The site on this DUF1492 domain-containing protein poses a mixed chemical problem. A tyrosine and several aliphatic side chains lie among aspartates and a lysine, spread over helices and a short loop. A binder has to cover the nonpolar surface while leaving those charges solvated or paired.

The target sequence is: MSRNQTKAELMLKRLKGLKLSIRELEKEMNCSNILITSPQFSDMKVSGGIRQSQEDKNIAIISQNEWYLDKISELQKEKTKLLDNIYKLDDIGQINVLIAAYLTYDTFEEAWDGLNISSSTFYSIKRKAIIKLNEVISK

The starting binder is a nanobody: EVQLVESGGGLVQPGGSLTLSCAASGFTFDIAIFAWYRQAPGKKRELVAFIRSDGNTSYMDSVKGRFTISRDNAKNSVYLQMNSLRAEDTAVYYCAAGKSLLKLDSWGQGTLVTVSS

In silico complex, binder last:
């Protein structure tokens, strides 16, 4: 790999980072909801403490969900902006390879298997796609 | 508002041909990108072909050399000529339009193409 990455390569790394961050925020939101609604949380009593009602648990879930959904919405907007550059490409095969490689699948092997092409074909198309993407975003 | 009406679907034997038409109405035809998508039973919808406002076209690999997308700006129409049809081409075909492939805001209701002996 070259030490000097193109704007397209940096954009694709950011795009994958956004996908993973959104996934992690969704997992964190779901885990927080489960914790708030768990029997331990619901039945917990402490000396001199406060017992949460079902209404208090619902309010906590709503407040945490709003924070997570706001953050996810912000990242989704950036992701969509970067994705639009891929969809400006003039070759459906190149679009499909970049979408598979950086969004649909977690590894390049999963991507070329999912596209039902060889690793050699995958990397050949990916190389051409990155060159064309760099031309799109440098305009 | 762009409205899209597809026609030309039907039953055809393997190796046959069909021409799909997409009549568009609205004030933005000249600058719009048009795409044909298809969805076979039990499969995800897939992008088959597109044509940009400058006439630039592209095709999915499995239809290259068999399908041709075209646009007639004077008639506000988009076409998909499908030749050498195969059983795997059986699907509902949708015409879609928008300012980019990511923002295809207008969709037709679809036309069924069945390729069967």
């Amino acid at each position: 790999m070259s030490r000097n990455q193109t704007k397209a390569e940096l954009m694709l790394k950011r795009l994958k980072g956004l996908k993973l961050s959104i996934r992690e925020l969704e997992k964190e939101m779901n885990c927080s909801n489960i914790l708030i609604t768990s029997p331990q949380f619901s039945d917990m009593k402490v000396s001199g403490g406060i017992r949460q009602s079902q209404e208090d648990k619902n309010i906590a879930i709503i407040s945490q969900n709003e924070w997570y959904l706001d953050k996810i919405s912000e990242l989704q907007k950036e992701k969509t902006k970067l994705l639009d550059n891929i969809y400006k490409l003039d070759d459906i095969g190149q679009i499909n390879v970049l979408i598979a490689a950086y969004l649909t699948y977690d590894t390049f092997e999963e991507a070329w298997d999912g596209l039902n092409i060889s690793s050699s074909t995958f990397y050949s198309i990916k190389r051409k796609a990155i060159i064309k993407l760099n031309e799109v975003i440098s305009k | 508002e762009v409205q899209l009406v597809e026609s030309g679907g039907g039953l055809v034997q393997p190796g046959g041909s069909l021409t799909l038409s997409c009549a568009a109405s609205g004030f933005t035809f000249d600058i719009a990108i048009f795409a044909w998508y298809r969805q076979a039973p039990g499969k995800k919808r897939e992008l088959v072909a597109f044509i940009r406002s400058d006439g630039n076209t592209s095709y999915m690999d499995s239809v290259k050399g068999r399908f041709t997308i075209s646009r007639d700006n004077a008639k506000n129409s988009v076409y998909l000529q499908m030749n050498s049809l195969r059983a795997e081409d059986t699907a509902v075909y949708y015409c879609a339009a928008g300012k980019s492939l990511l923002k295809l805001d207008s969709w037709g209701q679809g036309t069924l193409v069945t390729v069967s002996s």

Numbering is sequential along each chain and follows no antibody scheme. All structures are computed rather than measured, as is every verdict on whether a substitution strengthens binding, weakens it or leaves it alone.

Design 1 changes the binder's CDR3: S to R at position 100 and L to D at position 102. The serine hydrogen-bonds to target D84, and the leucine rests against target T80, L83, D84 and Y87. The design is predicted to bind far more weakly than the start, and no reliable complex emerges. A carboxylate placed beside target D84 may be repelled.

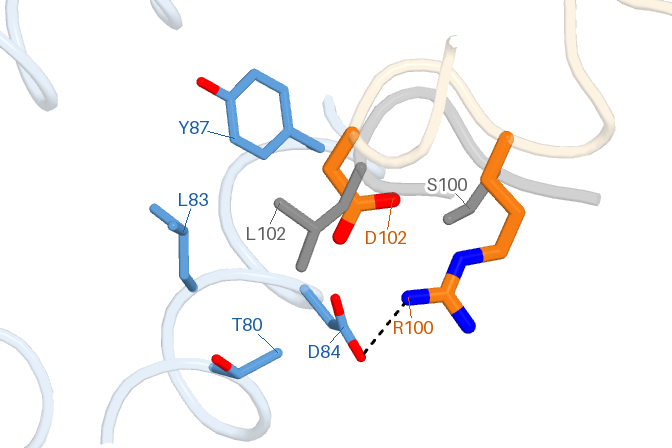
S to R at 100 and L to D at 102 near target T80, L83, D84 and Y87, with old side chains gray, new ones orange and target residues blue. Only one of the repeated predictions is pictured each time, with dashes for its possible hydrogen bonds; the description keeps to bonds found in a majority of the models.

Design 2 makes S to A at position 58, L to M at 101 and K to D at 103. The serine hydrogen-bonds to the backbone of target D90 and I92, the leucine touches target Y87, and the lysine has no steady partner. Predicted binding is about level with the start, which is kept. Binder A58 meets target D90, and M101 keeps the tyrosine contact. Binder F50 shifts from target D90 to Y87 and I95, and binder Y59 gains a backbone hydrogen bond to target D90. Binder R52 loses its salt bridge to that aspartate, perhaps cancelling the gains.

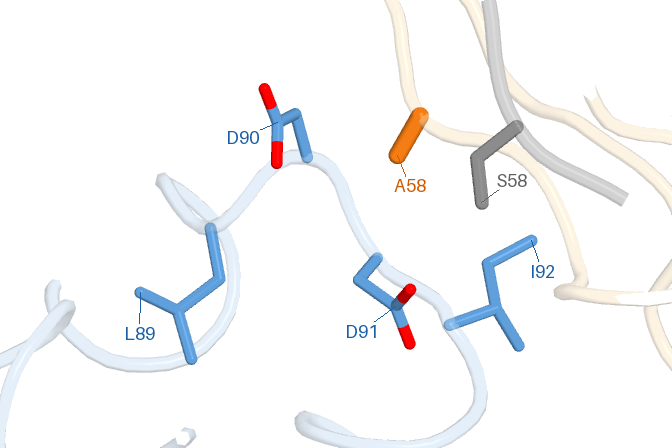
S to A at 58, with target L89, D90, D91 and I92.

Design 3 combines N to H at position 56, where the asparagine grazes target D90, with S to A at 58 and L to M at 101. It is superior by the score and becomes the best design so far. The new contacts of binder F50, A58 and Y59 recur, while H56 has no steady partner. Relative to design 2, either adding the histidine or retaining binder K103 could account for the gain.

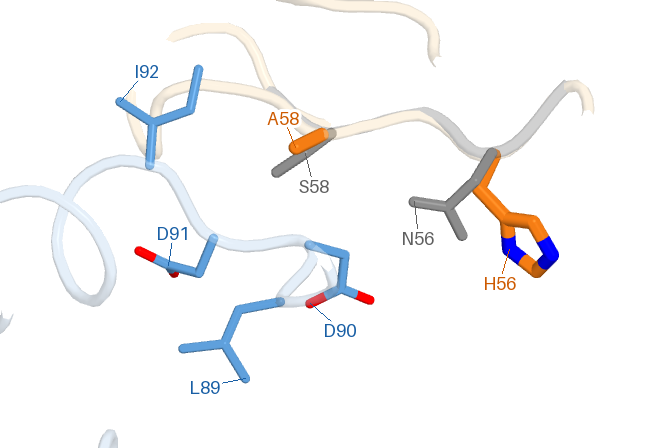
S to A at 58 and N to H at 56 near target L89 to I92, with the old binder laid onto the new pose.

Design 4 builds on this with R to D at position 52 and M to Y at 101. The arginine now only brushes target Y87, and the methionine lies against the same ring. Predicted binding is weaker. Binder D52 and D54 form salt bridges with target K88, and the new tyrosine stays on target Y87, so the contacts do not explain the decline.

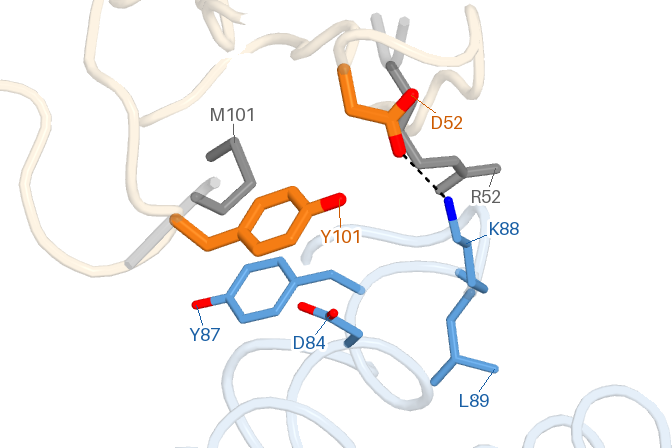
R to D at 52 and M to Y at 101, with target D84, Y87 and K88.

Design 5 makes Y to V at position 59 and M to Y at 101. The old tyrosine pairs backbone to backbone with target D90 and I92, and the methionine contacts target Y87. The result is far inferior to design 3 by the score, with no dependable placement. Both designs carrying binder Y101 fall behind, which may reflect its bulk, though neither isolates it.

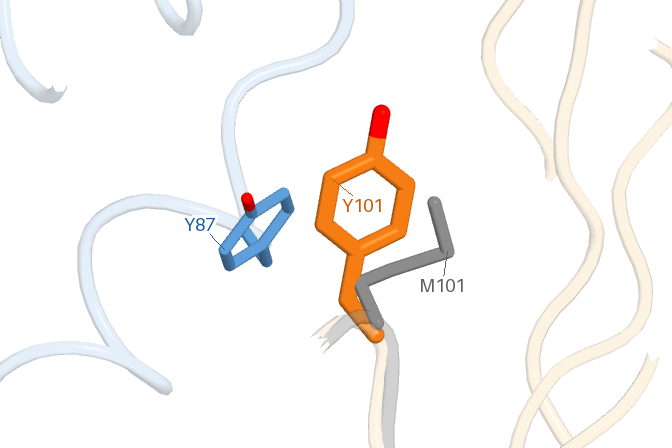
M to Y at 101 beside target Y87, laid onto the earlier design's pose.

Design 6 applies S to R at position 100 and L to D at 102 to design 3. Here the serine has no steady contact, and the leucine touches target L83 and Y87. This design is predicted to bind more tightly, and both substitutions are carried forward. Binder R100 lies on target T80, and binder D102 on target L83. The same pair fares badly in design 1, so the background matters. Plausibly, with neither position now engaging target D84, there is no hydrogen bond to lose and less repulsion to incur.

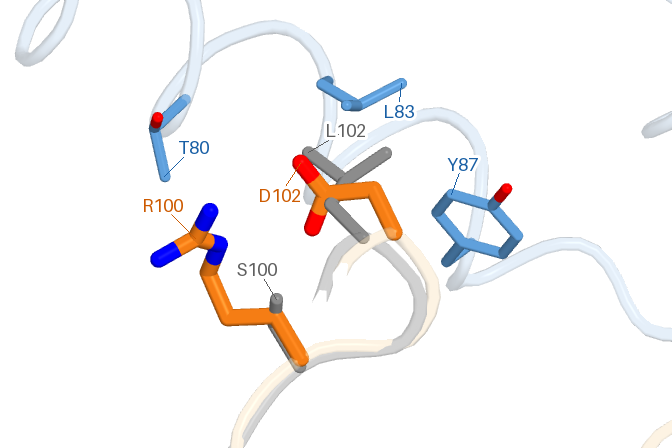
S to R at 100 and L to D at 102, with target T80, L83 and Y87.

Design 7 makes H to W at position 56 and Y to M at 59. The histidine by now hydrogen-bonds to the backbone of target K88 and L89, while the tyrosine holds its backbone pairing. Binding is predicted to be much weaker than for design 6, and the docking is uncertain. Either substitution could disturb the fit along the target loop.

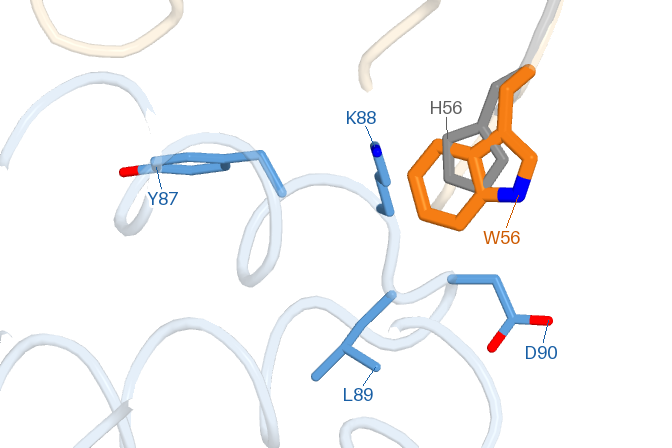
H to W at 56 near target Y87 to D90, laid onto the earlier design's pose.

Design 8 alters CDR1, with I to E at position 31 and I to V at 33. Neither isoleucine steadily touches the target. By the score it is superior, and it becomes the best design so far. The new residues make no steady contact either, leaving the gain unexplained by the interface.

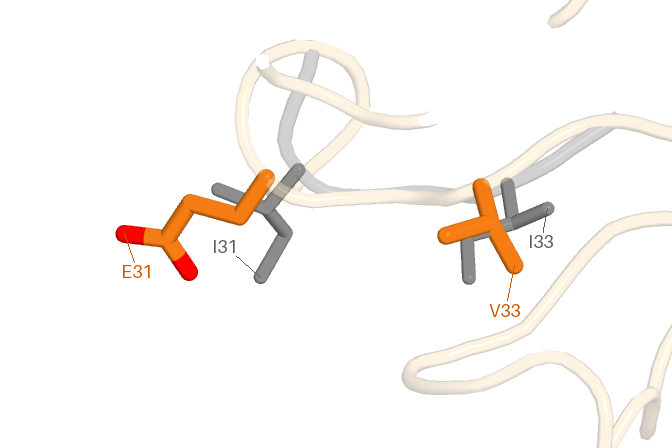
I to E at 31 and I to V at 33, with no target residue close enough to draw.

Design 9 makes F to V at position 50, T to R at 57 and A to Y at 58. The phenylalanine covers target Y87, I92 and I95, the threonine skims target D90, and the alanine sits against that aspartate. It is predicted to bind far more weakly than design 8 and has no credible bound arrangement. Valine may leave a hydrophobic gap, and tyrosine may crowd the loop.

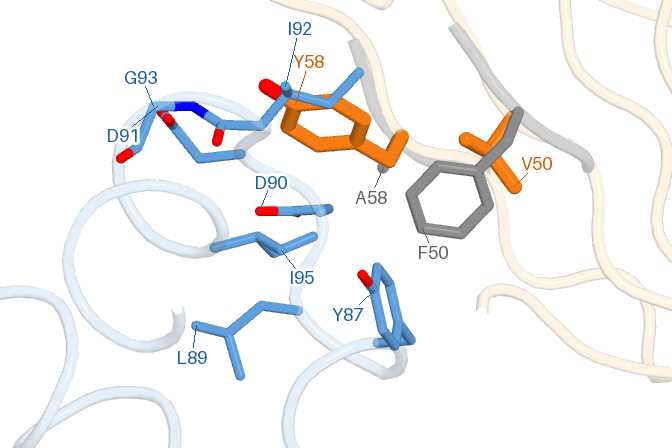
F to V at 50 and A to Y at 58 near target Y87, D90, I92 and I95, laid onto the earlier design's pose.

Design 10 makes F to N at position 50 and R to F at 100, replacing the ring on that nonpolar patch and the arginine on target T80. It is far inferior by the score, and its position on the target is unresolved. A small polar amide is probably a poor cover for the patch.

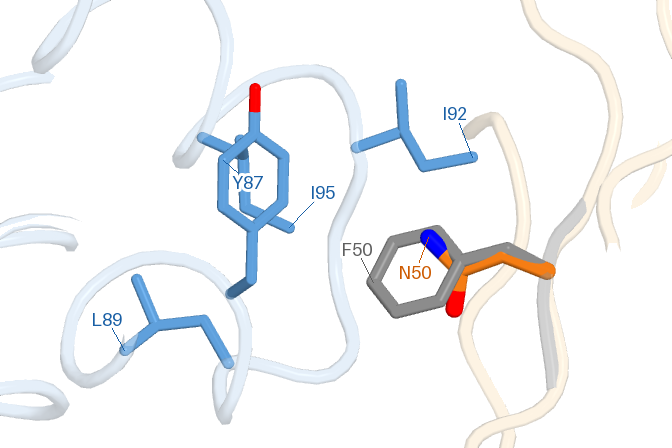
F to N at 50 near target Y87, I92 and I95, laid onto the earlier design's pose.

Design 11 makes R to D at position 100, M to I at 101 and K to D at 103. The arginine touches target T80, the methionine target Y87, and the lysine nothing steadily. Predicted binding weakens sharply, without a trustworthy complex. Together with binder D102, the added acids may make CDR3 too negative for a helix bearing target D84.

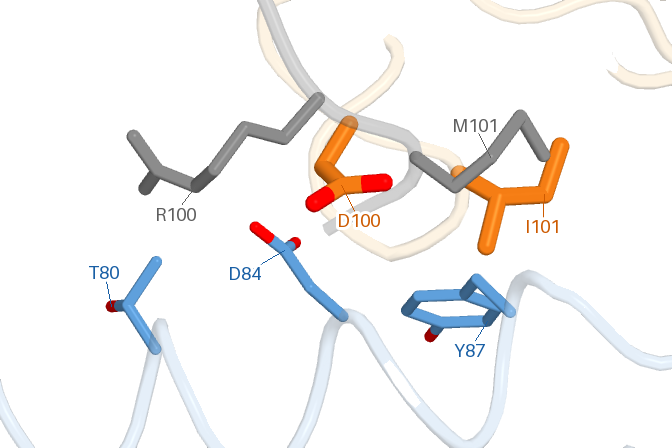
R to D at 100 and M to I at 101, with target T80, D84 and Y87.

Design 12 makes F to I at position 50, R to E at 52 and R to T at 100. Binder F50 covers the nonpolar patch, R52 now forms a salt bridge with target D84, and binder R100 meets target T80. The design is predicted to bind much more weakly and cannot be placed reliably. Charge reversal at 52 could turn attraction into repulsion.

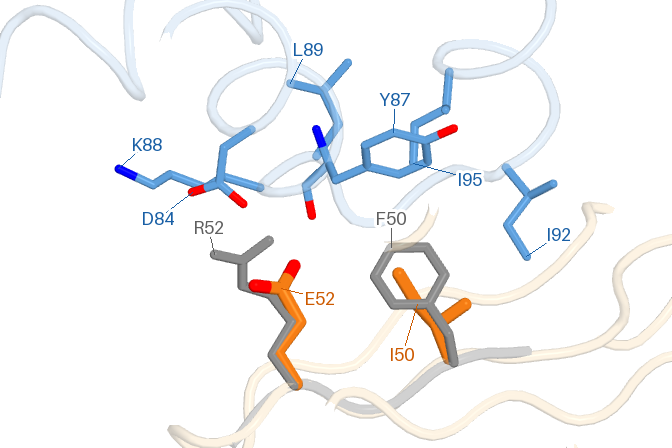
F to I at 50 and R to E at 52 near target D84, Y87, I92 and I95, laid onto the earlier design's pose.

Design 13 alters the same contacts with F to V at position 50, R to S at 52 and R to K at 100. It too is far inferior by the score, with no convincing complex. Keeping a positive charge at 100 is not enough, perhaps because the ring and the salt bridge are both gone.

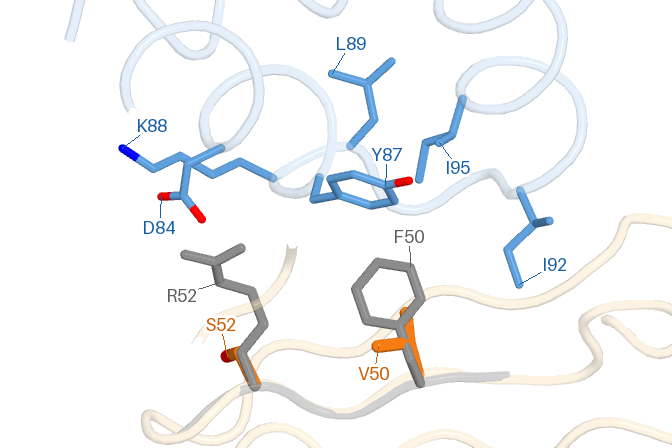
F to V at 50 and R to S at 52 near target D84, Y87, I92 and I95, laid onto the earlier design's pose.

Design 14 makes T to A at position 57, Y to W at 59 and D to T at 102. The old residues respectively graze target D90, pair with the target loop backbone and touch target L83. Much weaker binding is predicted. The backbone pairing survives, and binder T102 adds contact with target Y87 and a hydrogen bond to target D84. However, the salt bridges from binder R52 to target D84 and from binder K64 to target D91 disappear, which may outweigh those additions.

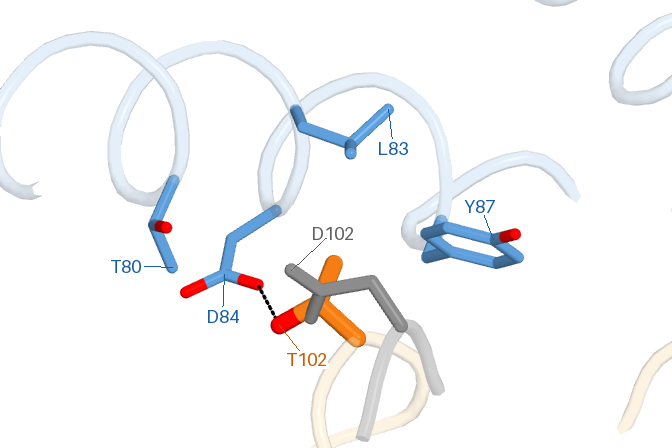
D to T at 102, with target T80, L83, D84 and Y87.

Design 15 makes F to Y at position 50, on the nonpolar patch, and Y to I at 59, along the target loop. By the score it is far inferior. Binder Y50 keeps the packing and adds a hydrogen bond to the backbone of target Y87. Binder I59 retains the backbone pairing, but K64 again loses target D91. The tyrosine at 59 may help position that lysine.

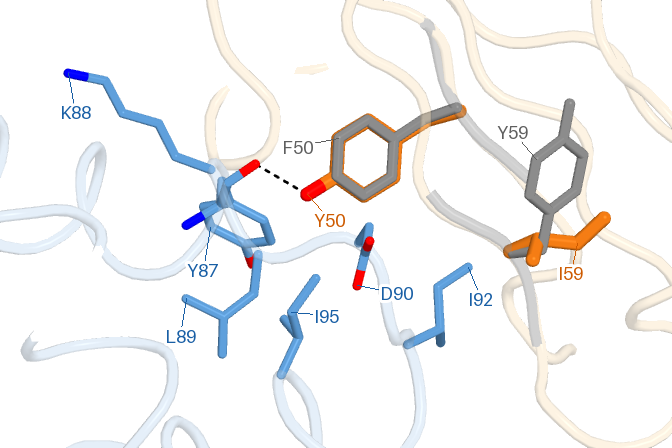
F to Y at 50 and Y to I at 59, with target Y87, D90, I92 and I95.

Design 16 makes A to L at position 58 and R to Q at 100, where the old residues touch target D90 and T80 respectively. It is predicted to bind far more weakly, with no settled docking. As with tyrosine in design 9, leucine may be too large for position 58.

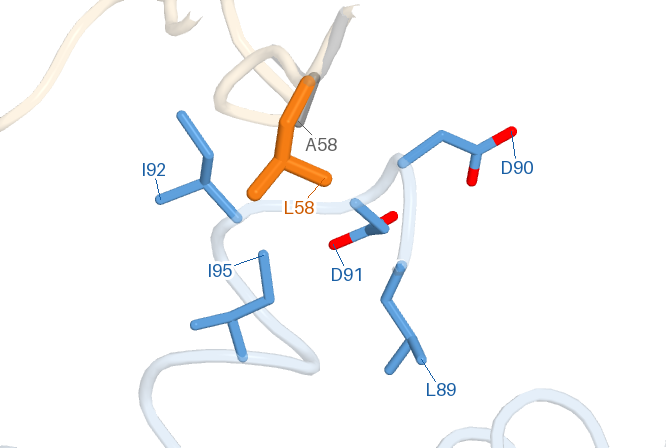
A to L at 58 near target D90, D91 and I92, laid onto the earlier design's pose.

Design 17 makes H to W at position 56 and Y to R at 59, both sites of hydrogen bonds to the target backbone. It is inferior to design 8 by the score. Those bonds persist, and binder W56 adds packing against target L89. Yet binder K64 once more parts from target D91, consistent with a supporting role for the tyrosine.

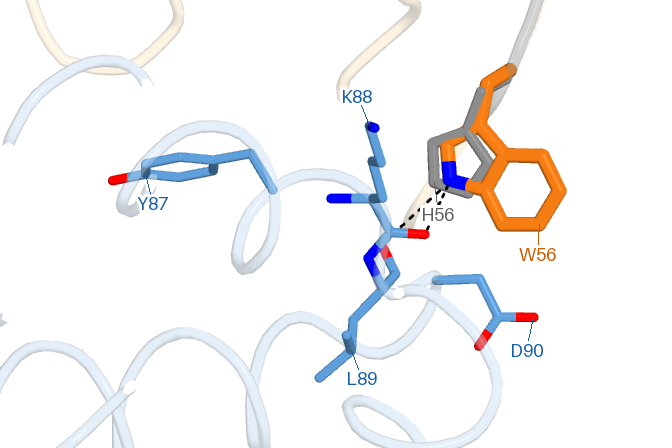
H to W at 56, with target Y87, K88, L89 and D90.

Design 18 makes A to H at position 32, S to A at 53 and K to L at 103, none of which has a steady target contact. Predicted binding is essentially unchanged, and the substitutions are not kept. The new side chains also find no lasting partner, which probably explains the tolerance.

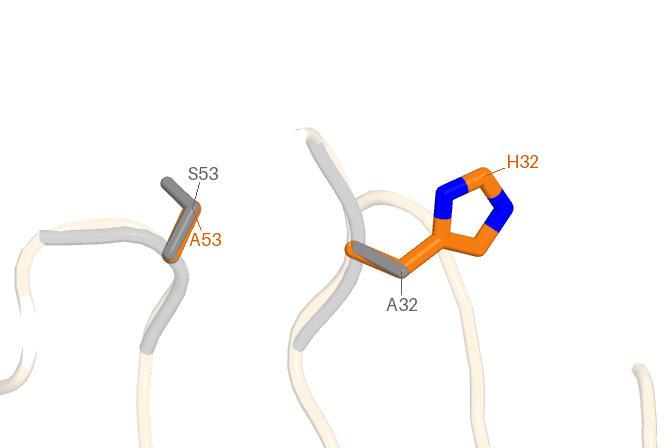
A to H at 32 and S to A at 53, with no target residue close enough to draw.

Design 8 is the best overall and is predicted to bind far more tightly than the start, with a confidently modelled interface. It carries E31, V33, H56, A58, R100, M101 and D102.

Its sequence is: EVQLVESGGGLVQPGGSLTLSCAASGFTFDEAVFAWYRQAPGKKRELVAFIRSDGHTAYMDSVKGRFTISRDNAKNSVYLQMNSLRAEDTAVYYCAAGKRMDKLDSWGQGTLVTVSS

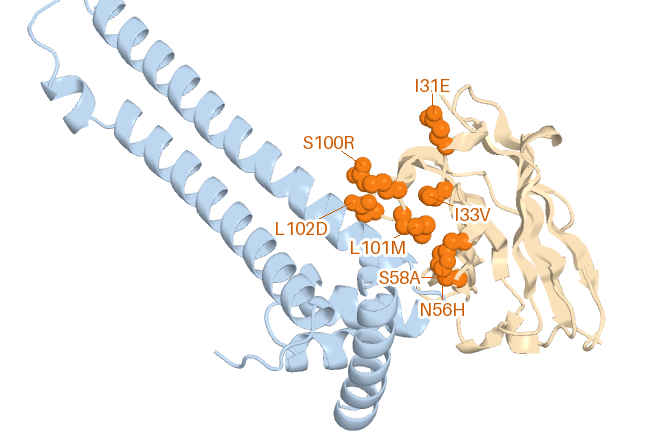
The whole final complex, with the target pale blue, the binder pale orange and side chains that differ from the start as orange spheres.

The predictions favor a binder that covers the nonpolar patch and follows the target loop closely. Binder F50 spans target Y87, I92 and I95, with binder L47 also on I92. Along the loop, they favor histidine at 56 for backbone hydrogen bonds, a small residue at 58, and tyrosine at 59. Positive side chains at binder 52 and 64 pair with target D84 and D91. In CDR3, R100, M101 and D102 rest on target T80, Y87 and L83, although the arginine and aspartate pair helps only once the substitutions of design 3 are present.

The predictions disfavor replacing binder F50, R52 or Y59, adding bulk at 58, and loading CDR3 with further acids. Each of these warnings is inferred from combined substitutions. Extra contacts are a poor guide here, since several designs gain them, lose an existing salt bridge and are predicted to bind more weakly.